Mutating a nanobody against a Dps family protein

The target was a Dps family protein from Lactobacillales: MADSKAVLNQAVADLSVAHSILHQVHWYMRGRGFMIWHPKMDEYMEEIDGYLDEMSERLITLGGAPFSTLKEFSENSQLKEVP

Starting nanobody (VHH), numbered sequentially along the chain: QVQLQESGGGLVQPGGSLRLSCIASGRTDSLNEMGWFRQVPGKERTFVSGIILSIGLTYYVNSVKGRFTISRDRAKNTVYLQMNSLKPEDTAVYYCAARRLREDYAYWGQGTQVTVSS

Backbone model:
């Protein structure tokens, strides 16, 4: 049985890395990529922030400790950054 | 180099469905996005749908929202376009395209014809 605290904390790490990736994508958009994706980026960043708050608050409610440092996010996330 | 190979095009009646596939091979580990464009003779290629590979974010032009779905199989480096409720206006050559983070779309497949006709 998957530990619900572990599932929530995995989400915290992944959403934190996703937020950084989204900034990276936003900063480096070029040409048609900029025109296609630009209107969506602010909306998605706000959604990620909301999910992070929700997941970390649930984890604290269950007696867990959310990951909270860049090192913790990077070491525990399953997402791969794009150079 | 990145190579893109499309499949799944064909002839279909209005209201029908097709699923396009695009397999990416070569140096794919730094691709930022894959997506689909389409082209009607005499006109420029136009964007249809895309997916940001690192985070799974998808985008659709309004004319296909609710009818087309882009998805991926990360293990196979494959992106799919499920096309439902097809209309004659969807008739075009469909191209898979990909880009790296700091570039515009530089990698293209050969194109696959989709024809919607009674």
């Amino acid at each position: 049985m998957a530990d619900s605290k572990a599932v929530l904390n995995q989400a915290v790490a992944d959403l934190s890395v996703a937020h950084s990736i989204l900034h990276q994508v936003h900063w480096y958009m070029r040409g048609r990529g900029f025109m296609i994706w630009h209107p969506k980026m602010d909306e998605y960043m706000e959604e990620i922030d909301g999910y992070l708050d929700e997941m970390s608050e649930r984890l604290i409610t269950l007696g867990g400790a959310p990951f909270s440092t860049l090192k913790e996010f990077s070491e525990n996330s399953q997402l791969k950054e794009v150079p | 180099q990145v190579q893109l190979q499309e499949s799944g095009g064909g002839l279909v009646q209005p209201g029908g469905s097709l699923r396009l596939s695009c397999i990416a091979s070569g140096r794919t580990d730094s691709l930022n996005e894959m997506g689909w464009f389409r082209q009607v003779p005499g006109k420029e290629r136009t964007f249809v749908s895309g997916i940001i590979l690192s985070i799974g974010l998808t985008y659709y032009v309004n004319s296909v929202k609710g009818r087309f779905t882009i998805s991926r199989d990360r293990a196979k480096n494959t992106v799919y376009l499920q096309m439902n409720s097809l209309k004659p206006e969807d008739t075009a050559v469909y191209y898979c395209a990909a880009r790296r983070l700091r570039e515009d779309y530089a990698y293209w497949g050969q194109g696959t014809q989709v024809t919607v006709s009674s």

All structures and binding effects were estimated by computation, and none was tested experimentally.

1. Following I55→F + R102→K, predicted binding to the target was greatly reduced. In the starting design, I55 in CDR2 lay against target helix residues A18 and I21, and R102 in CDR3 against target Y28. The variant could not be placed reliably. The phenylalanine ring may have been too bulky, or lysine a poor substitute for arginine's flat guanidinium, but the trial did not separate them.

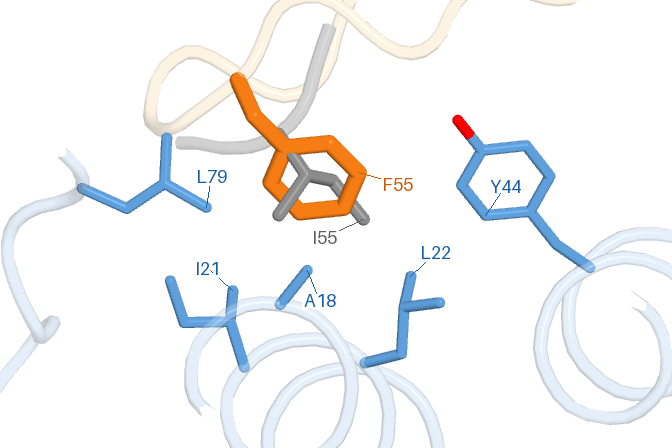
I55→F near target A18, I21 and L22, with the old side chain gray, the new one orange and target residues blue. Here and below, any dashes link polar atoms that lie close in one sampled model; the text follows the consensus of the predictions, so the two can differ.

2. For the G50→Q variant, the modeled interface bound worse than the incumbent's. G50 in CDR2 had only grazed target W37, and glutamine left the binding mode uncertain. Having no side chain, glycine probably left room for the target's indole ring.

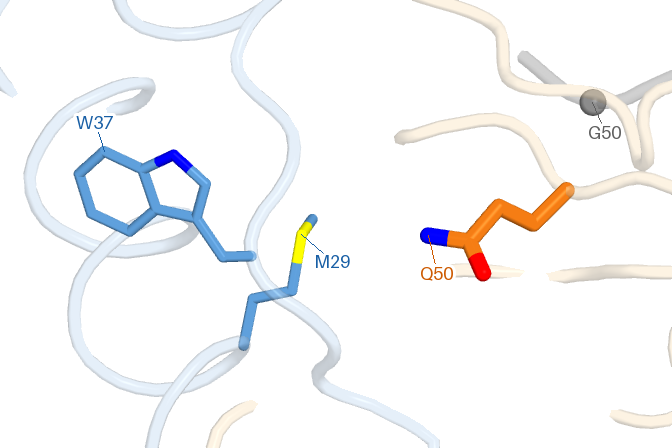
G50→Q with target M29 and W37.

3. D104→Y — predicted call: far worse. D104 in CDR3 had lightly brushed the target from R30 to G33, and no dependable complex emerged with tyrosine. A small, negative side chain plausibly suited this arginine-bearing stretch better than a large neutral ring.

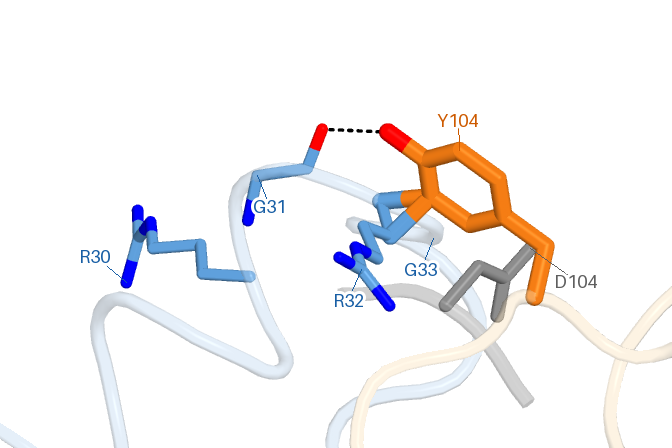
D104→Y beside target R30, G31, R32 and G33.

4. L101→H yielded a binder expected to grip the target much less firmly than the incumbent. L101 in CDR3 had nestled against Q24, V25 and Y28 on a target helix, whereas the histidine variant had no clear placement. The polar imidazole was probably a poor match for this largely nonpolar patch.

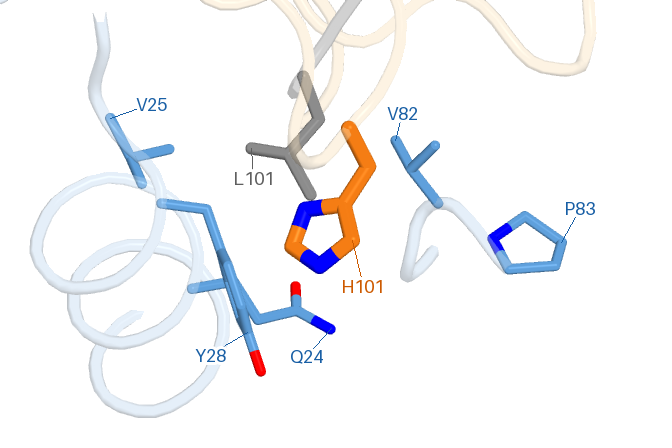
L101→H with target Q24, V25 and Y28.

5. Following I55→G, computed binding fell sharply. The mutation removed the side chain that had covered target A18 and I21, and the docking became uncertain. Lost hydrophobic contact was a likely cause, perhaps along with a more flexible CDR2.

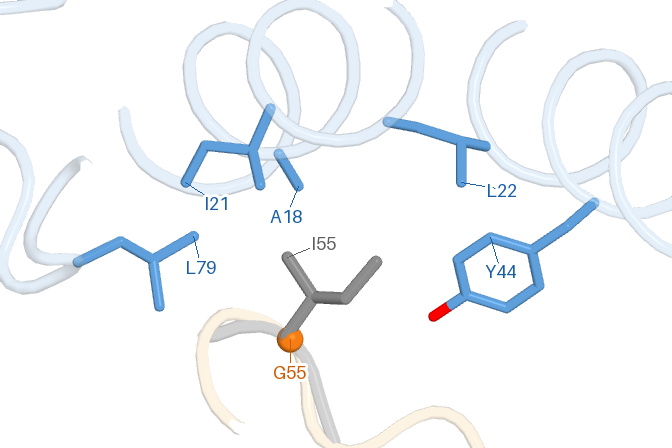
I55→G, laid onto the earlier design's pose, near target A18, I21 and L22.

6. For the I55→T + L101→W variant, the interface was predicted to bind far worse, and no trustworthy arrangement was found. Threonine introduced a hydroxyl where I55 had met target A18 and I21. Tryptophan put a much larger group where L101 had met target Q24, V25 and Y28. Either could have been responsible.

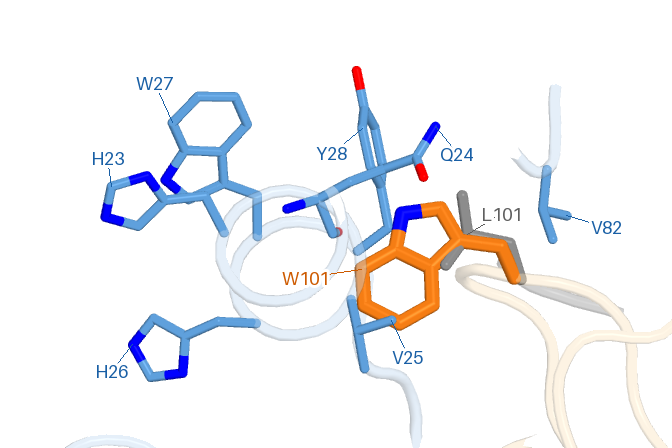
L101→W, laid onto the earlier design's pose, with target Q24, V25, Y28 and their neighbors.

7. E103→W — predicted call: far worse. E103 in CDR3 had made only glancing contact with target loop residue R30, yet the variant's position on the target was unresolved. So light a contact did not explain the size of the drop, though lost charge attraction or an altered CDR3 shape may have contributed.

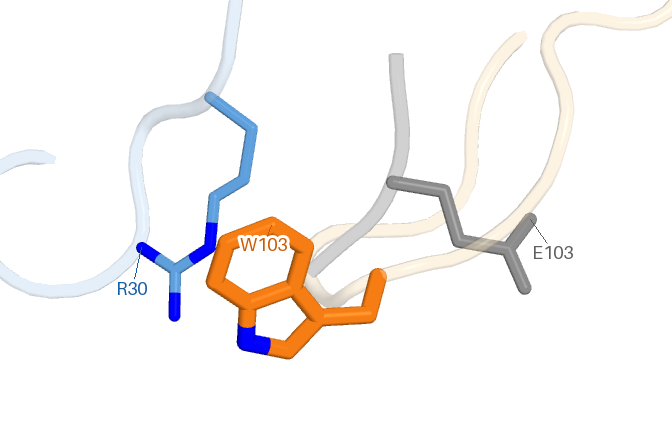
E103→W, laid onto the earlier design's pose, beside target R30.

8. S54→M gave a binder with a much weaker predicted grip than the incumbent's. S54 in CDR2 had rested on target I21, and methionine produced no convincing complex. Although nonpolar like I21, it was probably too long for the available space.

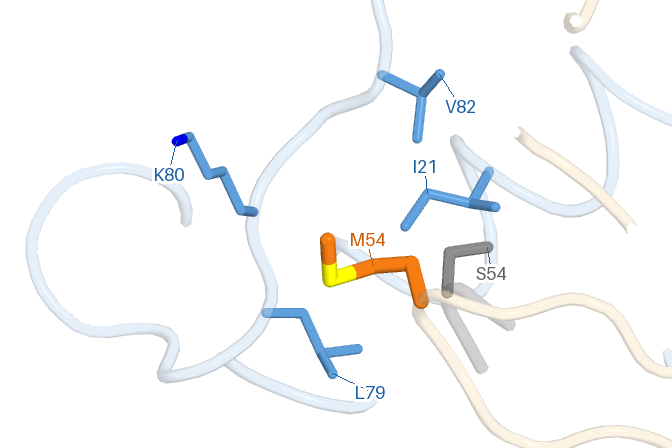
S54→M among target I21, L79, K80 and V82.

9. Following G50→Y, modeled binding was greatly reduced. Tyrosine replaced the glycine that had skirted target W37, and the nanobody could no longer be located with confidence. Together with the glutamine result, this suggested that position 50 had little room for a sizable side chain.

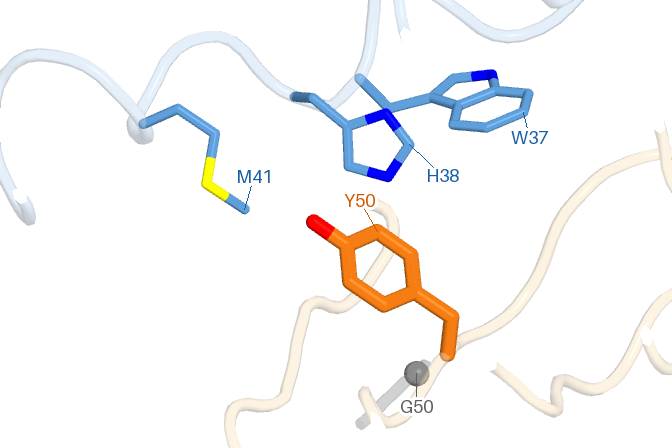
G50→Y with target W37, H38 and M41.

10. For the L57→V + Y59→H variant, the interface was predicted to bind better. In CDR2, L57 had touched target W37 and Y44, while the shorter valine kept only Y44. H59 retained the tyrosine's contacts with target I36, W37 and K40 and added a hydrogen bond to the I36 backbone. Elsewhere, binder F37 gained contact with target I36, binder R99 with target M29, and binder D104 with target G31. Smaller side chains may have let the nanobody seat more closely, though neither mutation was tested alone. Both were carried forward in the new incumbent.

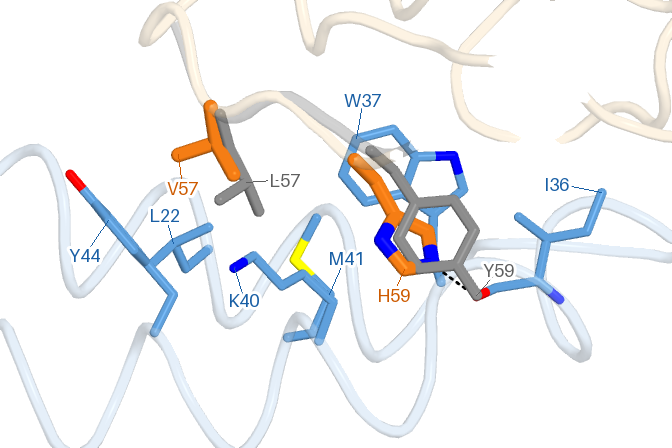
L57→V + Y59→H with target I36, W37, K40 and Y44.

11. I52→A + L101→F — predicted call: far worse. I52 in CDR2 had contacted target V25, W37 and M41, and L101 had contacted target Q24, V25 and Y28. No reliable binding mode remained. Alanine may have left a cavity, or phenylalanine may have fitted poorly, so neither could be singled out.

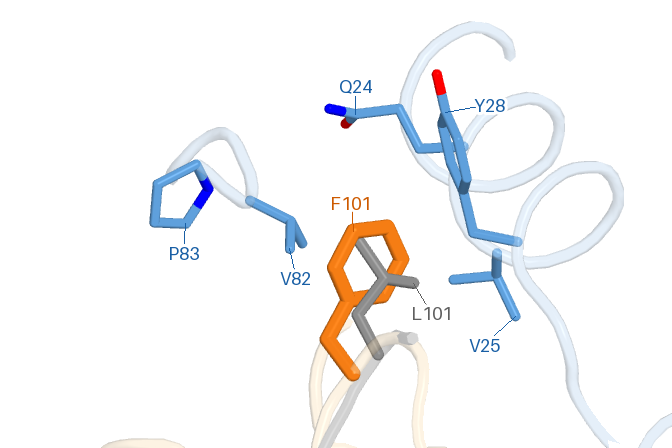
L101→F with target Q24, V25 and Y28.

12. S54→A yielded a binder expected to hold the target more firmly than the incumbent. In that design, serine had only skimmed target I21, L79 and K80, whereas alanine settled against I21. Given the methionine result, the site appeared to favor a side chain that was both nonpolar and small. A54 joined V57 and H59 in the incumbent.

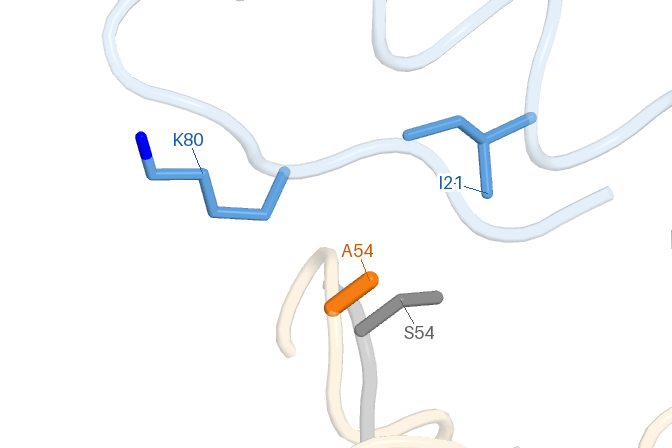
S54→A beside target I21 and K80.

13. Following I55→V, predicted binding was essentially unaltered. Valine kept the isoleucine's contacts with target A18 and I21 but gave up L22, which binder V57 picked up. Binder D104 lost a hydrogen bond to the target G33 backbone. A branched aliphatic residue seemed sufficient at position 55, and the incumbent kept I55.

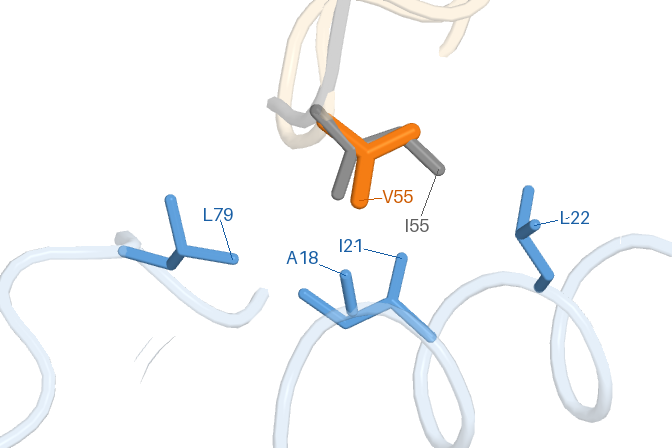
I55→V with target A18, I21, L22 and L79.

14. For the S30→Y + I55→V variant, the modeled interface bound about as well as the incumbent's. Position 30 in CDR1 made only marginal contact with target V82, whether serine or tyrosine, so the ring apparently found little to do. Target L22 again passed from binder position 55 to V57. Neither mutation was retained.

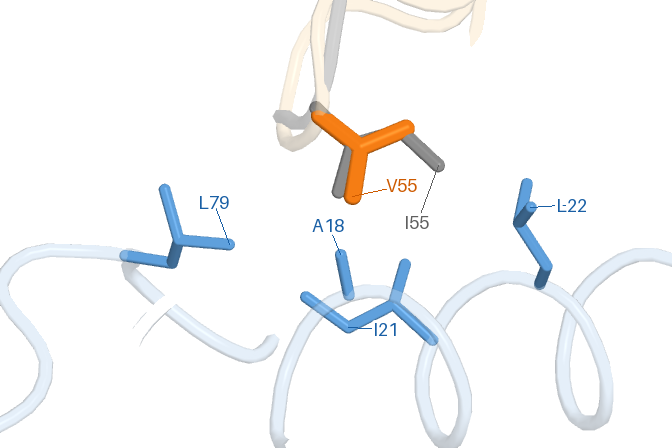
I55→V near target A18, I21, L22 and L79.

15. Y105→W — predicted call: far worse. Y105 in CDR3 had lain against target R32 and G33, while tryptophan scarcely reached R32. Binder E33 lost its packing against target W37, binder F37 lost target I36, and binder H59 lost its hydrogen bond to the I36 backbone. A new hydrogen bond from binder R99 to the target Y28 backbone did not compensate. The larger ring seemed to have shifted the wider interface.

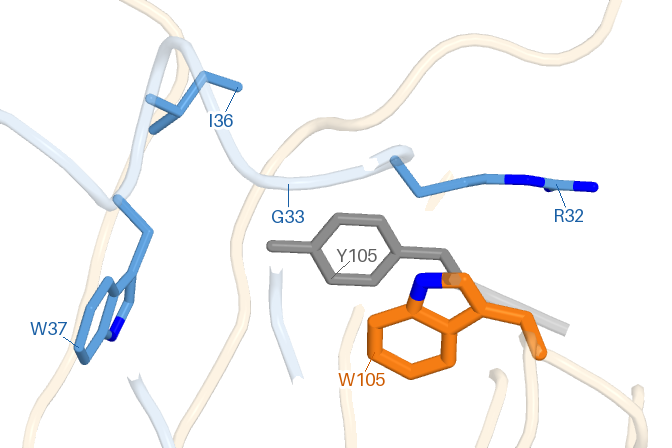
Y105→W with target R32, G33, I36 and W37.

16. I52→N + Y105→R produced a binder predicted to grip far less firmly than the incumbent, with no well-defined placement. Asparagine put a polar amide where I52 had met target V25 and W37. Arginine put a positive charge where Y105 had met target R32 and G33. Both were plausible liabilities, but their effects could not be separated.

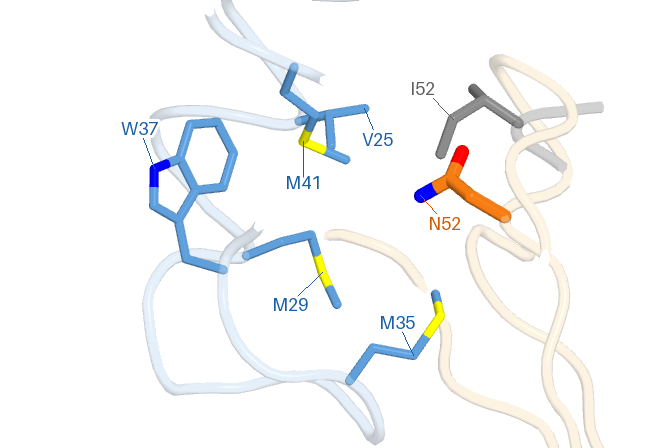
I52→N with target V25, M29, W37 and M41.

17. Following D29→E + R99→T, computed binding was reduced. D29 in CDR1 had grazed target V82, and R99 in CDR3 had leaned on target M29. Neither replacement kept a consistent target contact. Binder D104 gained target R30, but binder H59 lost its packing and hydrogen bond with target Y44, and binder L101 lost target V25. Threonine was perhaps too short to reach M29, although its effect was not isolated. The incumbent stood.

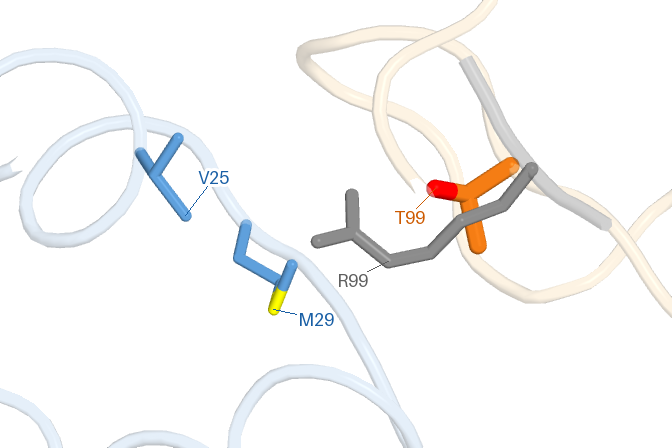
R99→T beside target V25 and M29.

The best design carried S54→A + L57→V + Y59→H. It was predicted to bind far better than the starting nanobody, with moderate confidence in the modeled interface.

Final sequence: QVQLQESGGGLVQPGGSLRLSCIASGRTDSLNEMGWFRQVPGKERTFVSGIILAIGVTHYVNSVKGRFTISRDRAKNTVYLQMNSLKPEDTAVYYCAARRLREDYAYWGQGTQVTVSS

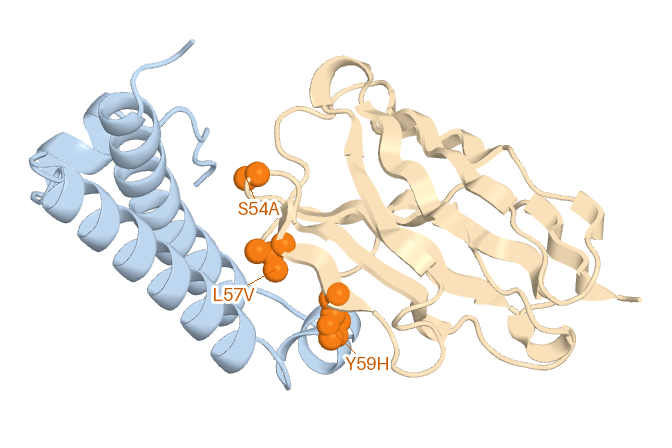
The whole final complex, with the target pale blue, the binder pale orange and the side chains that differ from the start as orange spheres.

Against the target's helical surface, the predictions favored compact nonpolar side chains. These were binder I52 on target V25 and W37, A54 on target I21, isoleucine or valine at 55 on target A18 and I21, and L101 on target Q24, V25 and Y28. Binder V57 and H59 were favored as a pair, with valine against target Y44 and histidine hydrogen-bonding to Y44 and the I36 backbone. Binder E33 hydrogen-bonded to target W37, and framework F37 and F47 covered target I36. Around target R32 and G33, the predictions favored a small acidic residue at binder 104, which bonded to their backbone, and tyrosine at 105.

The predictions argued against large side chains at binder positions 50 and 54, glycine at 55, histidine at 101, tyrosine at 104, and tryptophan at 103 or 105. Changes at 52, 99 and 102 fared poorly only in combinations, so the case for preserving those residues was weaker. Overall, the modeled target favored close-fitting aliphatic contacts and well-placed hydrogen bonds over added bulk.